The target was the YjdM C-terminal domain-containing protein from bacteria, possibly a single domain of it.

Target sequence: MEEMKVVDSNWNELVAGDSITVIQNLKPKWAKDIKKGTAVKNIRLVAGDPELIEGRVEGVVMYLKTCFVKKLTKK

Starting antibody Fv, each chain numbered sequentially: VH: EVKLVESGGGLVQPGGSLKLSCATSGFDIGKSMMYWVRQNSEKRLEWVAFIRGSEDEKFYADIVKGRFTISRDNAKNTLYLQMSRLKSEDTAMYYCTRREVPVVEPESQPNQADDWGQGTLVTVSA VL: DIQMTQTTSSLSASLGDRVTISCRASQDVKKAVNWYQQKPDGTVKLLIFYASKLESGVPSRFSGSGSGTDYSLTISNLEQEDIATYFCQQYYDDPPTFGGGTKLEIL

Modelled complex:
């Protein structure tokens, strides 16, 4: 395989536009703390870095490690 | 040490073109939100363009859309602003700025980095 | 776009004074507000981020506060080096936008 897939904490593939939930508390200094279970919609991928995604949390753009997220699938 | 150094400004006639450069060091330009911000003679600051994220998403202020193009060369650590069809109201000091988009951690985070160059003057005048 | 308004464009104070500079956002920006200092030579420096958090290396006489739409920068024990123009900026939504600036002069 020539391309690395971006996968969440459970090895589910992530693509741009997916929604995820954060699987543990996170503490950015420049924004409000992110509680476990917080949903982040419409994620973007980070070119050249399959361990990161870009998400907007309460208006603020953040980079999240894929090991801290779980893909949100239809119930 | 973080450095941002702008160049390429100068005097140009209305309708002319300039290409600004911002040489950077001390950080990964590809993982940062990079901006061009300008300050006019009345000292008002306004956002001009920015580039971020995967695939180099580009955003422009309405007043410069279609005339200005932001780009970056991550291998050279350089941000660019190509300006075309310049108008007198484009006269300003142009700053290259960086906002670090740090990876969010469970415990503690480094301080946010927000860095500005010294600016390069663009004067559009007959 | 979110508008940031600094109604005071200039103010004068004496060395040792305490001054407060106000900034109002056109909508709730959830404390996503920076304060910048621009020295007379044109150099720009971040002082405060997330409304109230002090950037590294900034003297503790600078402080920020506010929530919702109303934010302020307070400078206590004014020193000569504090002669500058101070700008608020929101980064809650794109594009980030600046207040018009408040020029501080020391008598």
């Amino acid at each position: 395989m020539e391309e690395m897939k971006v996968v969440d904490s459970n090895w589910n593939e992530l693509v741009a536009g997916d929604s995820i939930t954060v699987i543990q508390n996170l503490k950015p200094k420049w924004a409000k703390d992110i509680k476990k279970g917080t949903a982040v919609k419409n994620i973007r991928l980070v070119a050249g870095d399959p361990e990161l995604i870009e998400g907007r949390v309460e208006g603020v753009v953040m980079y999240l490690k894929t090991c801290f997220v779980k893909k949100l699938t239809k119930k | 040490e973080v450095k941002l150094v702008e160049s390429g400004g100068g005097l140009v006639q209305p309708g002319g073109s300039l290409k600004l450069s911002c040489a950077t060091s001390g950080f990964d330009i590809g993982k940062s939100m990079m901006y061009w911000v300008r300050q006019n003679s009345e000292k008002r600051l306004e956002w001009v363009a920015f580039i971020r994220g995967s695939e180099d998403e580009k955003f422009y202020a309405d007043i410069v859309k279609g005339r200005f193009t932001i780009s970056r060369d991550n291998a050279k650590n350089t941000l660019y602003l190509q300006m075309s069809r310049l108008k007198s109201e484009d006269t300003a000091m142009y700053y290259c700025t960086r906002r670090e988009v740090p990876v969010v951690e469970p415990e503690s985070q480094p301080n946010q980095a927000d860095d500005w160059g010294q600016g390069t003057l663009v004067t559009v005048s007959a | 776009d979110i508008q940031m308004t600094q109604t005071t464009s200039s103010l004068s104070a004496s060395l040792g004074d305490r001054v407060t500079i106000s900034c109002r956002a056109s909508q709730d920006v959830k404390k996503a507000v920076n304060w910048y200092q621009q020295k007379p030579d044109g150099t720009v420096k971040l002082l405060i981020f997330y409304a109230s958090k002090l950037e590294s290396g900034v003297p503790s006489r600078f402080s920020g506060s506010g929530s919702g739409t109303d934010y302020s920068l307070t400078i206590s024990n004014l020193e000569q080096e504090d002669i500058a123009t101070y700008f608020c900026q929101q980064y809650y939504d794109d594009p980030p936008t600046f207040g018009g600036g408040t020029k501080l002069e020391i008598l």

All structures and changes in binding described here were predicted by computation, and none was measured.

Given H:p.Pro110Leu, in CDR-H3, the model expected essentially unaltered binding. (H: and L: mark the binder's heavy and light chains; unprefixed residues belong to the target.) Neither the starting antibody nor this candidate could be placed reliably on the target, so there were no contacts to interpret. The starting sequence remained the working design.

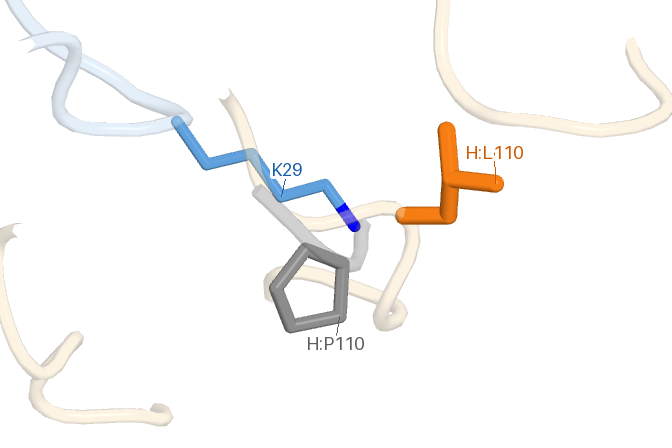
H:p.Pro110Leu near target Lys29, with the old side chain in gray, the new one in orange and target residues in blue. In every panel, a dashed line is a polar contact in that particular model; the discussion ignores those that don't recur across predictions.

For the H:p.Glu55Arg variant, predicted affinity held steady. The swap reversed a charge in CDR-H2, but the binding position remained uncertain, and the candidate was set aside.

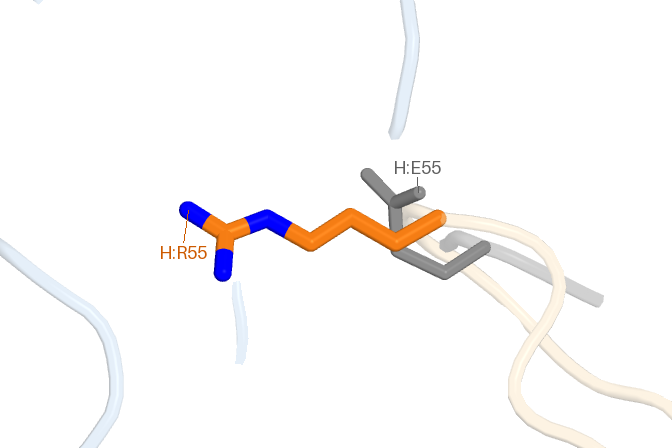
H:p.Glu55Arg, with no target residue near enough to be drawn.

The H:p.Arg52Glu/H:p.Val104Ala variant was predicted to engage the target more strongly than the working design did, and replaced it. A credible complex now emerged. In CDR-H2, H:Glu52 formed a salt bridge with Arg56, which the former arginine might have repelled. In CDR-H3, H:Ala104 rested against Leu26 and Pro28 and made a backbone-to-backbone hydrogen bond with Tyr63, on a target strand. Both changes made chemical sense, but their contributions could not be separated.

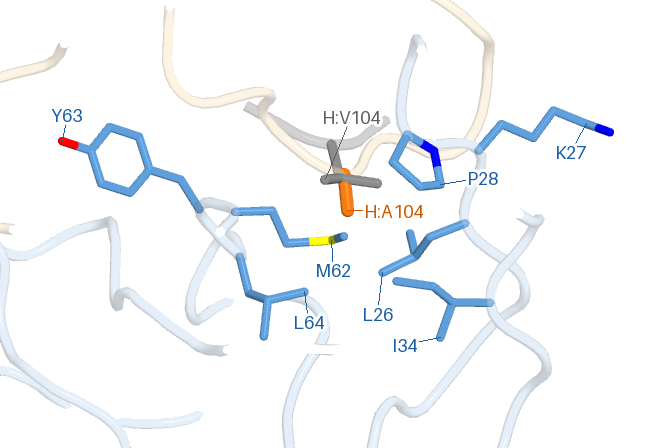
H:p.Val104Ala among target Leu26, Pro28, Met62, Tyr63 and their neighbors.

The model's output for H:p.Ala104Leu was impaired binding. Leucine kept alanine's contacts and also reached Ile34, Met62 and Leu64. Touching more hydrophobic residues did not help, perhaps because the larger side chain crowded a spot where the two backbones met. Alanine stayed.

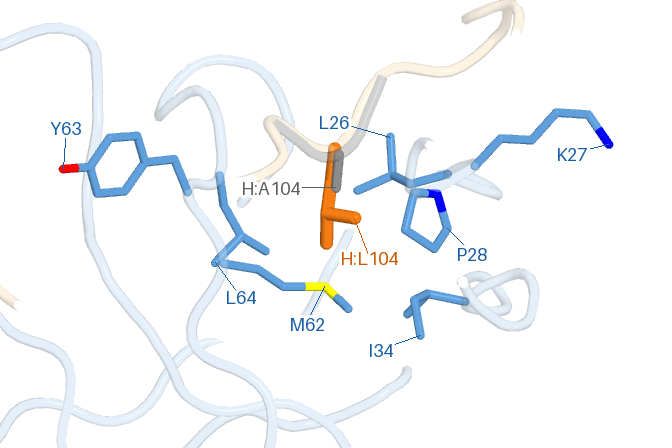
H:p.Ala104Leu with target Leu26, Pro28, Ile34, Met62 and Leu64 around it.

With L:p.Ala32Tyr, the antibody was likely a better binder than the working design. The CDR-L1 alanine had made no lasting contact, whereas the tyrosine reached Ala31 in a target loop, plausibly filling a gap. The heavy chain adjusted too: H:Glu52 gained packing with Val61, H:Glu57 switched its salt bridge from Arg44 to Arg56, and H:Ser54 lost a hydrogen bond to the Leu45 backbone. The swap was carried forward.

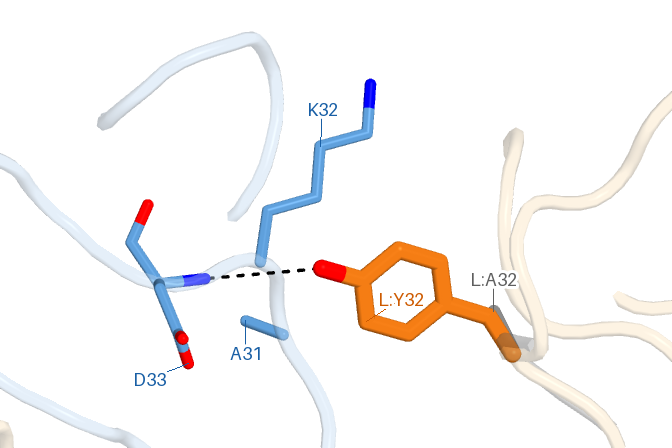
L:p.Ala32Tyr beside target Ala31, Lys32 and Asp33, with the old binder superimposed on the new pose.

If H:p.Pro102Trp/L:p.Asp94Gly was introduced, the antibody was expected to bind far worse. H:Pro102 had lain against Met62 while bonding to the Tyr63 backbone. Tryptophan kept the bond but left Met62 for the loop from Lys27 to Trp30, and hydrogen-bonded to the Lys27 backbone. Light-chain position 94 had no persistent contact either way. Replacing a compact, rigid residue may have distorted CDR-H3, although a flexible glycine in CDR-L3 could also have been costly. Neither swap was kept.

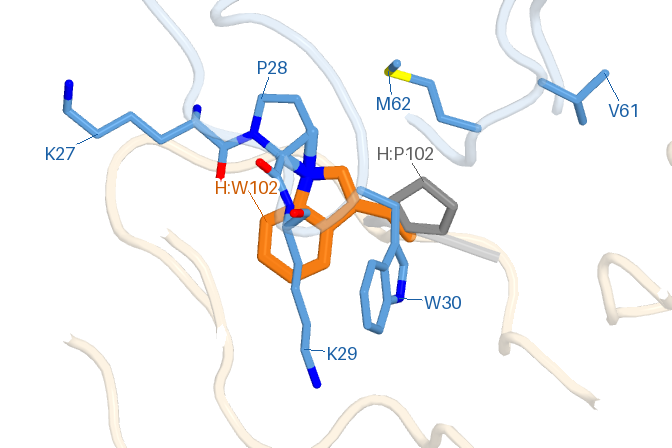
H:p.Pro102Trp with target Lys27 through Trp30, Val61 and Met62.

Given H:p.Ala104Trp, the model expected greatly diminished binding. Alanine had been touching Leu26; tryptophan spread across Pro28, Ala31, Ile34, Met62 and Leu64 as well, with the Tyr63 backbone bond intact. Alongside the leucine result, this suggested a site with little room, where the penalty grew with bulk. The candidate was dropped.

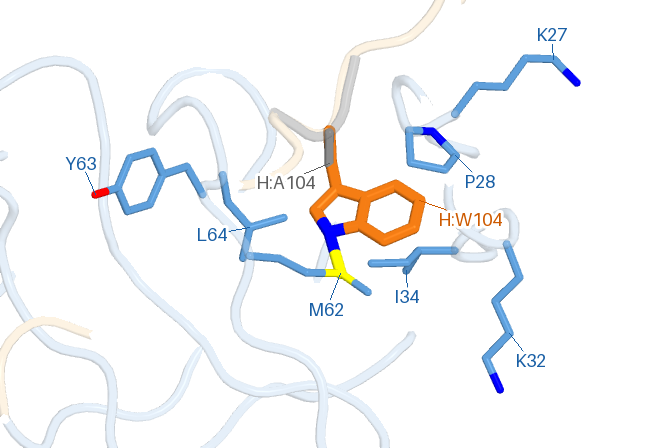
H:p.Ala104Trp amid target residues including Pro28, Ile34, Met62 and Leu64.

For the H:p.Pro106Leu/L:p.Tyr91Trp variant, computed affinity declined. H:Pro106 had nestled against Leu26 and Phe68; leucine retained Phe68 but traded Leu26 for the polar Gln24. In CDR-L3, the larger ring kept Trp30 and added Ala31. CDR-H3 gained some contacts, including a backbone bond from H:Ser108 to Lys27, but H:Val101 lost Val61. Poorer hydrophobic seating of the loop was one possible cause, though neither swap was tested alone. Both were discarded.

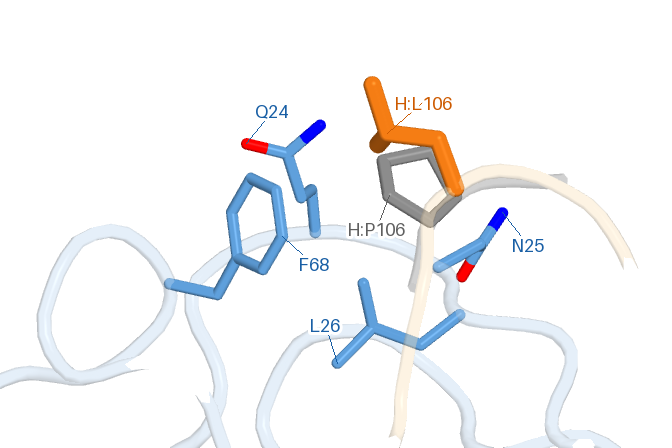
H:p.Pro106Leu near target Gln24, Asn25, Leu26 and Phe68.

The H:p.Ser54Tyr/L:p.Tyr92Asp variant was modelled as engaging the target less strongly than the working design did. H:Ser54 had hydrogen-bonded to Glu54, whereas the tyrosine only leaned on Glu54 and Arg44. The light-chain aspartate lost a faint contact with Lys32, and H:Glu52 slipped off Val61. Giving up hydrogen bonds on a charged surface may have hurt, but the light-chain swap could have shared the blame. The pair was not retained.

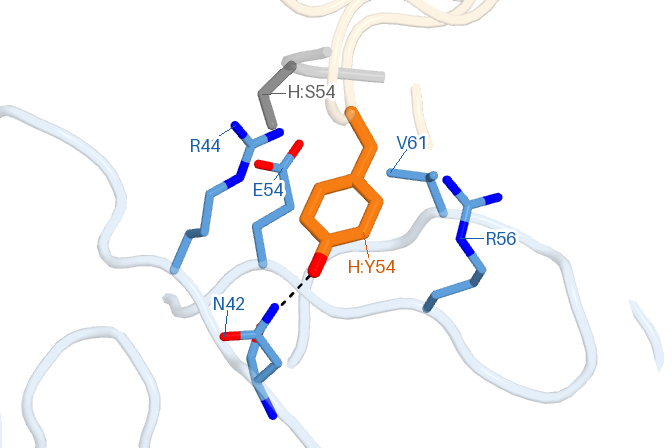
H:p.Ser54Tyr near target Arg44, Glu54 and Arg56, with the old binder superimposed on the new pose.

For H:p.Glu55Asp/L:p.Tyr92Ile, the model returned impaired binding. The shorter acid preserved the salt bridge to Arg44 but no longer packed against it, and the isoleucine grazed Gly59 instead of Lys32. H:Ser54 regained its bond to the Leu45 backbone, while H:Glu52 lost Val61 and H:Glu57 lost Arg56. These shifts did not single out either swap, and the working design stood.

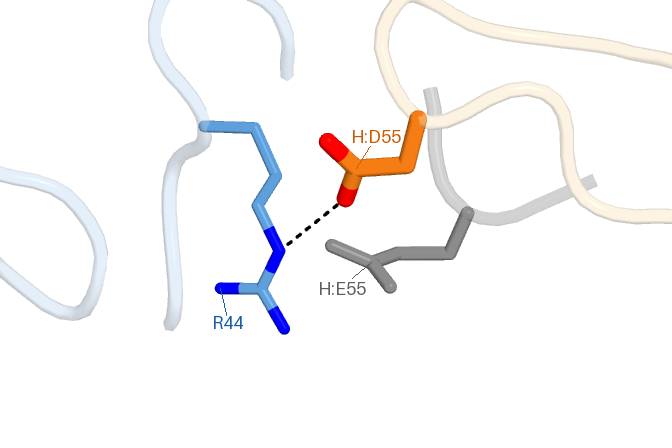
H:p.Glu55Asp next to target Arg44.

H:p.Ser108Ile made a likely better binder than the working design and was adopted. The CDR-H3 serine had only brushed Lys27, whereas isoleucine settled against Lys29. A lysine carries a long hydrocarbon stem beneath its charge, and covering that stem with a nonpolar group was a reasonable explanation for the gain.

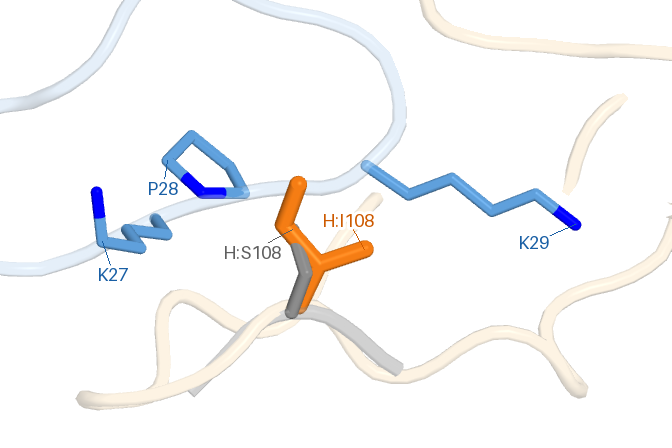
H:p.Ser108Ile alongside target Lys27, Pro28 and Lys29.

If H:p.Glu52Pro/L:p.Tyr92Arg was made, the antibody was predicted to bind worse. Proline removed the salt bridge with Arg56 and scarcely reached Val61. The arginine gave up tyrosine's packing on Lys32 for glancing contacts with Glu58 and Gly59. H:Pro110 and L:Tyr32 also lost contacts with the target's lysine-rich loop, although H:Gln112 and H:Ala104 gained some there. The missing salt bridge was a natural suspect, yet every candidate replacing L:Tyr92 had fared worse, always with a second swap. This one was also rejected.

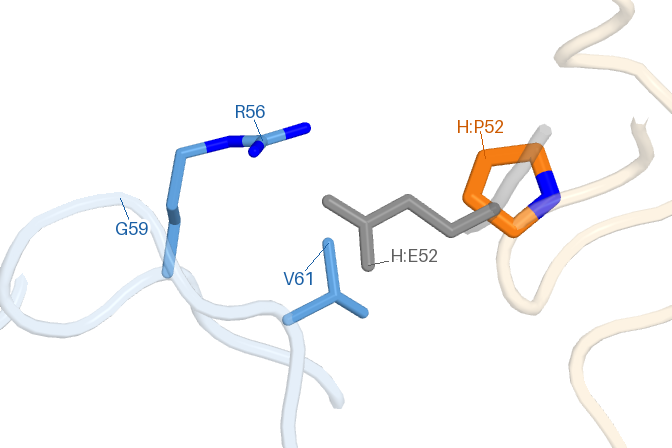
H:p.Glu52Pro near target Arg56, Gly59 and Val61.

Given H:p.Arg99Met/H:p.Pro102Tyr, the model expected sharply diminished binding. Both original CDR-H3 residues had pressed against Trp30, and the proline had also engaged Met62 and the Tyr63 backbone. The candidate had no dependable docked structure, so the damage could not be traced to particular contacts. Both original residues stayed.

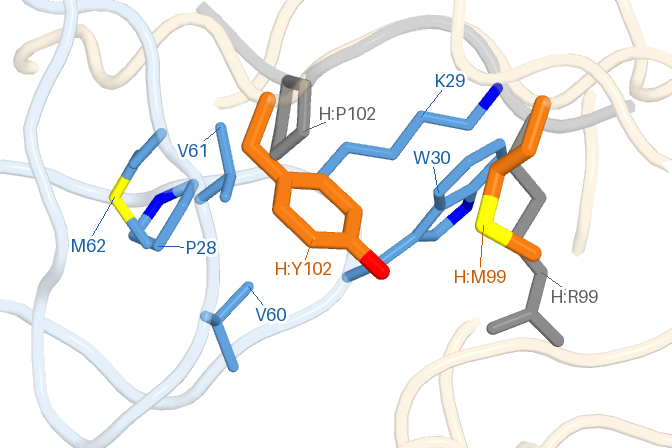
H:p.Arg99Met/H:p.Pro102Tyr with target Pro28 through Trp30 and Val60 through Met62.

For H:p.Glu55Arg, now made in a design with a defined interface, predicted affinity stayed about level. A salt bridge with Arg44 gave way to neighboring positive charges, although packing on Arg44 persisted. Elsewhere, H:Ser54 lost its hydrogen bond to Glu54 and H:Glu57 its bridge to Arg56, while H:Met33 gained Val61, H:Ala104 gained Pro28, and L:Tyr32 exchanged Lys32 for a bond to Glu58. Either the Arg44 bridge was worth little or the rearrangement compensated. Glutamate was kept.

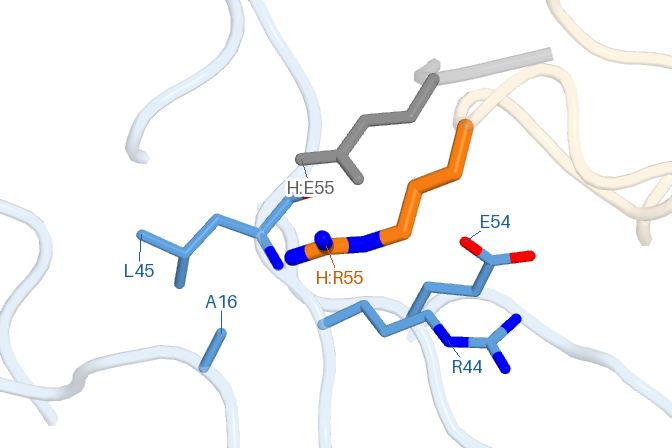
H:p.Glu55Arg near target Arg44, Leu45 and Glu54, with the old binder superimposed on the new pose.

The H:p.Ala104Ser variant was computed to engage the target less strongly than the working design did. Serine kept both the Leu26 contact and the Tyr63 backbone bond, so the contacts did not explain the decline. A hydroxyl in hydrophobic surroundings may have lost its water without finding a new partner. The site seemed to favor a residue both small and nonpolar, and alanine remained.

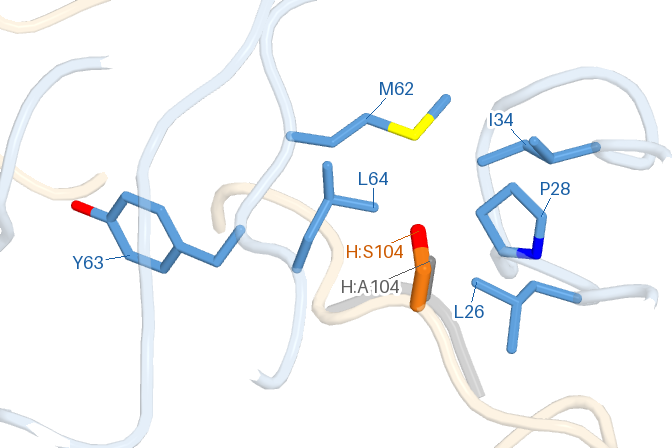
H:p.Ala104Ser among target Leu26, Pro28, Ile34 and Met62 through Leu64.

The model's output for L:p.Tyr32His was roughly unaltered binding. Tyrosine had been lying against Ala31 and Lys32 and hydrogen-bonding to the Asp33 backbone. Histidine kept Lys32 and bonded to the Ala31 backbone instead, while L:Tyr91 gained a bond to the Lys29 backbone. Either polar ring apparently served here, and tyrosine stayed in the working design.

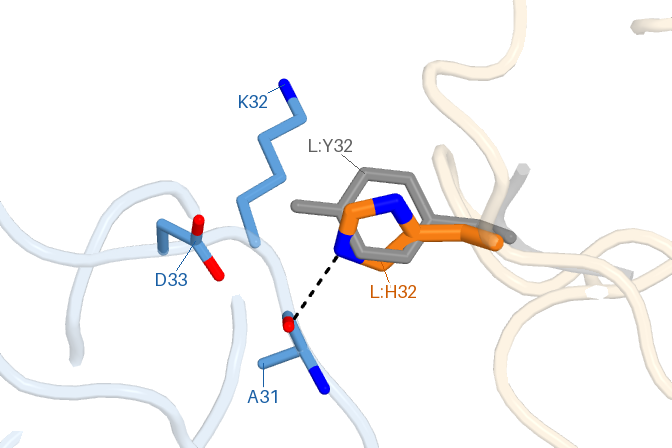
L:p.Tyr32His beside target Ala31, Lys32 and Asp33.

With H:p.Pro102Ile/H:p.Pro106His, the antibody was likely a far poorer binder than the working design. The prolines had seated CDR-H3 on Trp30, Met62 and Tyr63 at one point and on Leu26 and Phe68 at another. Without them, the model could not settle on a complex. Proline restricts the backbone, so these residues may have held the loop in shape as well as providing contacts. Both were retained.

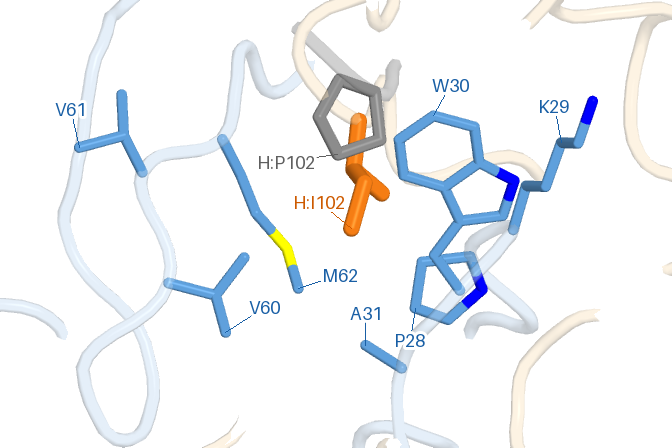
H:p.Pro102Ile with target Pro28 through Ala31 and Val60 through Met62.

If H:p.Val101Ile/L:p.Phe49Tyr was introduced, the antibody was expected to bind far better, and this candidate became the working design. Isoleucine touched the same Val61, Met62 and Tyr63 as valine, perhaps filling the space more snugly. The framework tyrosine kept phenylalanine's contact with Lys29 and added Trp30. CDR-H3 also drew onto that loop: H:Glu100 made a backbone hydrogen bond to Trp30, H:Pro102 reached Lys29, and H:Ala104 reached Pro28. The gain came despite H:Glu52 losing Val61, H:Glu57 losing Arg56 and L:Tyr32 losing Lys32. It could be credited only to the two swaps together.

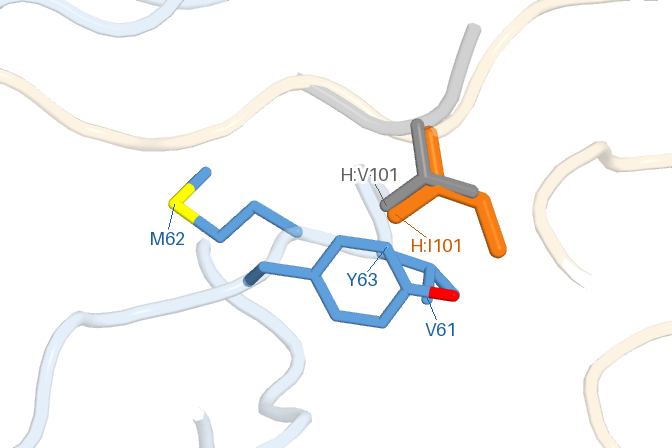
H:p.Val101Ile against target Val61, Met62 and Tyr63.

That design was the best overall, with a confidently modelled interface and far better predicted binding than the start. It carried H:p.Arg52Glu/H:p.Val101Ile/H:p.Ala104 in place of valine, together with H:p.Ser108Ile and L:p.Ala32Tyr/L:p.Phe49Tyr.

Final sequence: VH: EVKLVESGGGLVQPGGSLKLSCATSGFDIGKSMMYWVRQNSEKRLEWVAFIEGSEDEKFYADIVKGRFTISRDNAKNTLYLQMSRLKSEDTAMYYCTRREIPVAEPEIQPNQADDWGQGTLVTVSA VL: DIQMTQTTSSLSASLGDRVTISCRASQDVKKYVNWYQQKPDGTVKLLIYYASKLESGVPSRFSGSGSGTDYSLTISNLEQEDIATYFCQQYYDDPPTFGGGTKLEIL

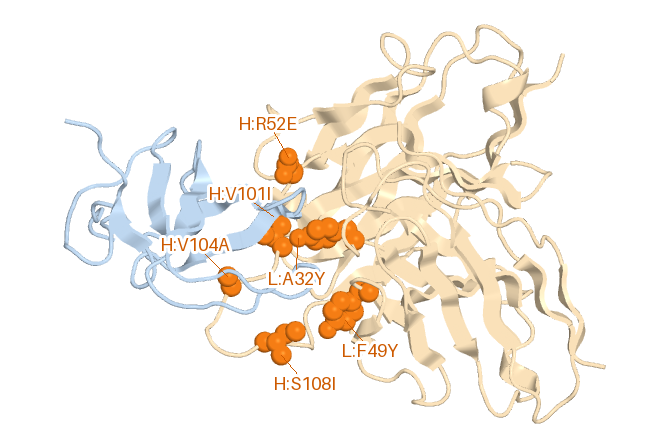
The whole final complex, with the target in pale blue, the binder in pale orange and side chains differing from the start as orange spheres.

The predictions favored a CDR-H3 fitted between the target's Val61–Lys65 strand and its Leu26–Lys32 loop, with backbone hydrogen bonds to both. That fit used a branched hydrophobic residue at H:101, a small nonpolar one at H:104, and prolines at H:102 and H:106, the latter against Leu26 and Phe68. The loop suited nonpolar and aromatic cover: H:Ile108 on Lys29, L:Tyr49 and L:Tyr91 on Trp30 alongside H:Arg99, and tyrosine or histidine at L:32 near Ala31.

Complementary charges surrounded this core in the final model. H:Glu52 and L:Asp94 paired with Arg56, H:Glu57 with Arg44, H:Glu105 with Lys65, L:Glu55 with Lys29, and H:Lys31 with Asp49. Their individual worth was not established, and H:55 tolerated a charge reversal.

The predictions argued most directly against bulk or a hydroxyl at H:104. They also discouraged replacing H:Pro102, H:Pro106, H:Glu52 or L:Tyr92, although that evidence came from paired swaps. Overall, they favored modest enlargements where there appeared to be room, while preserving the shape of CDR-H3, over simply touching more of the target.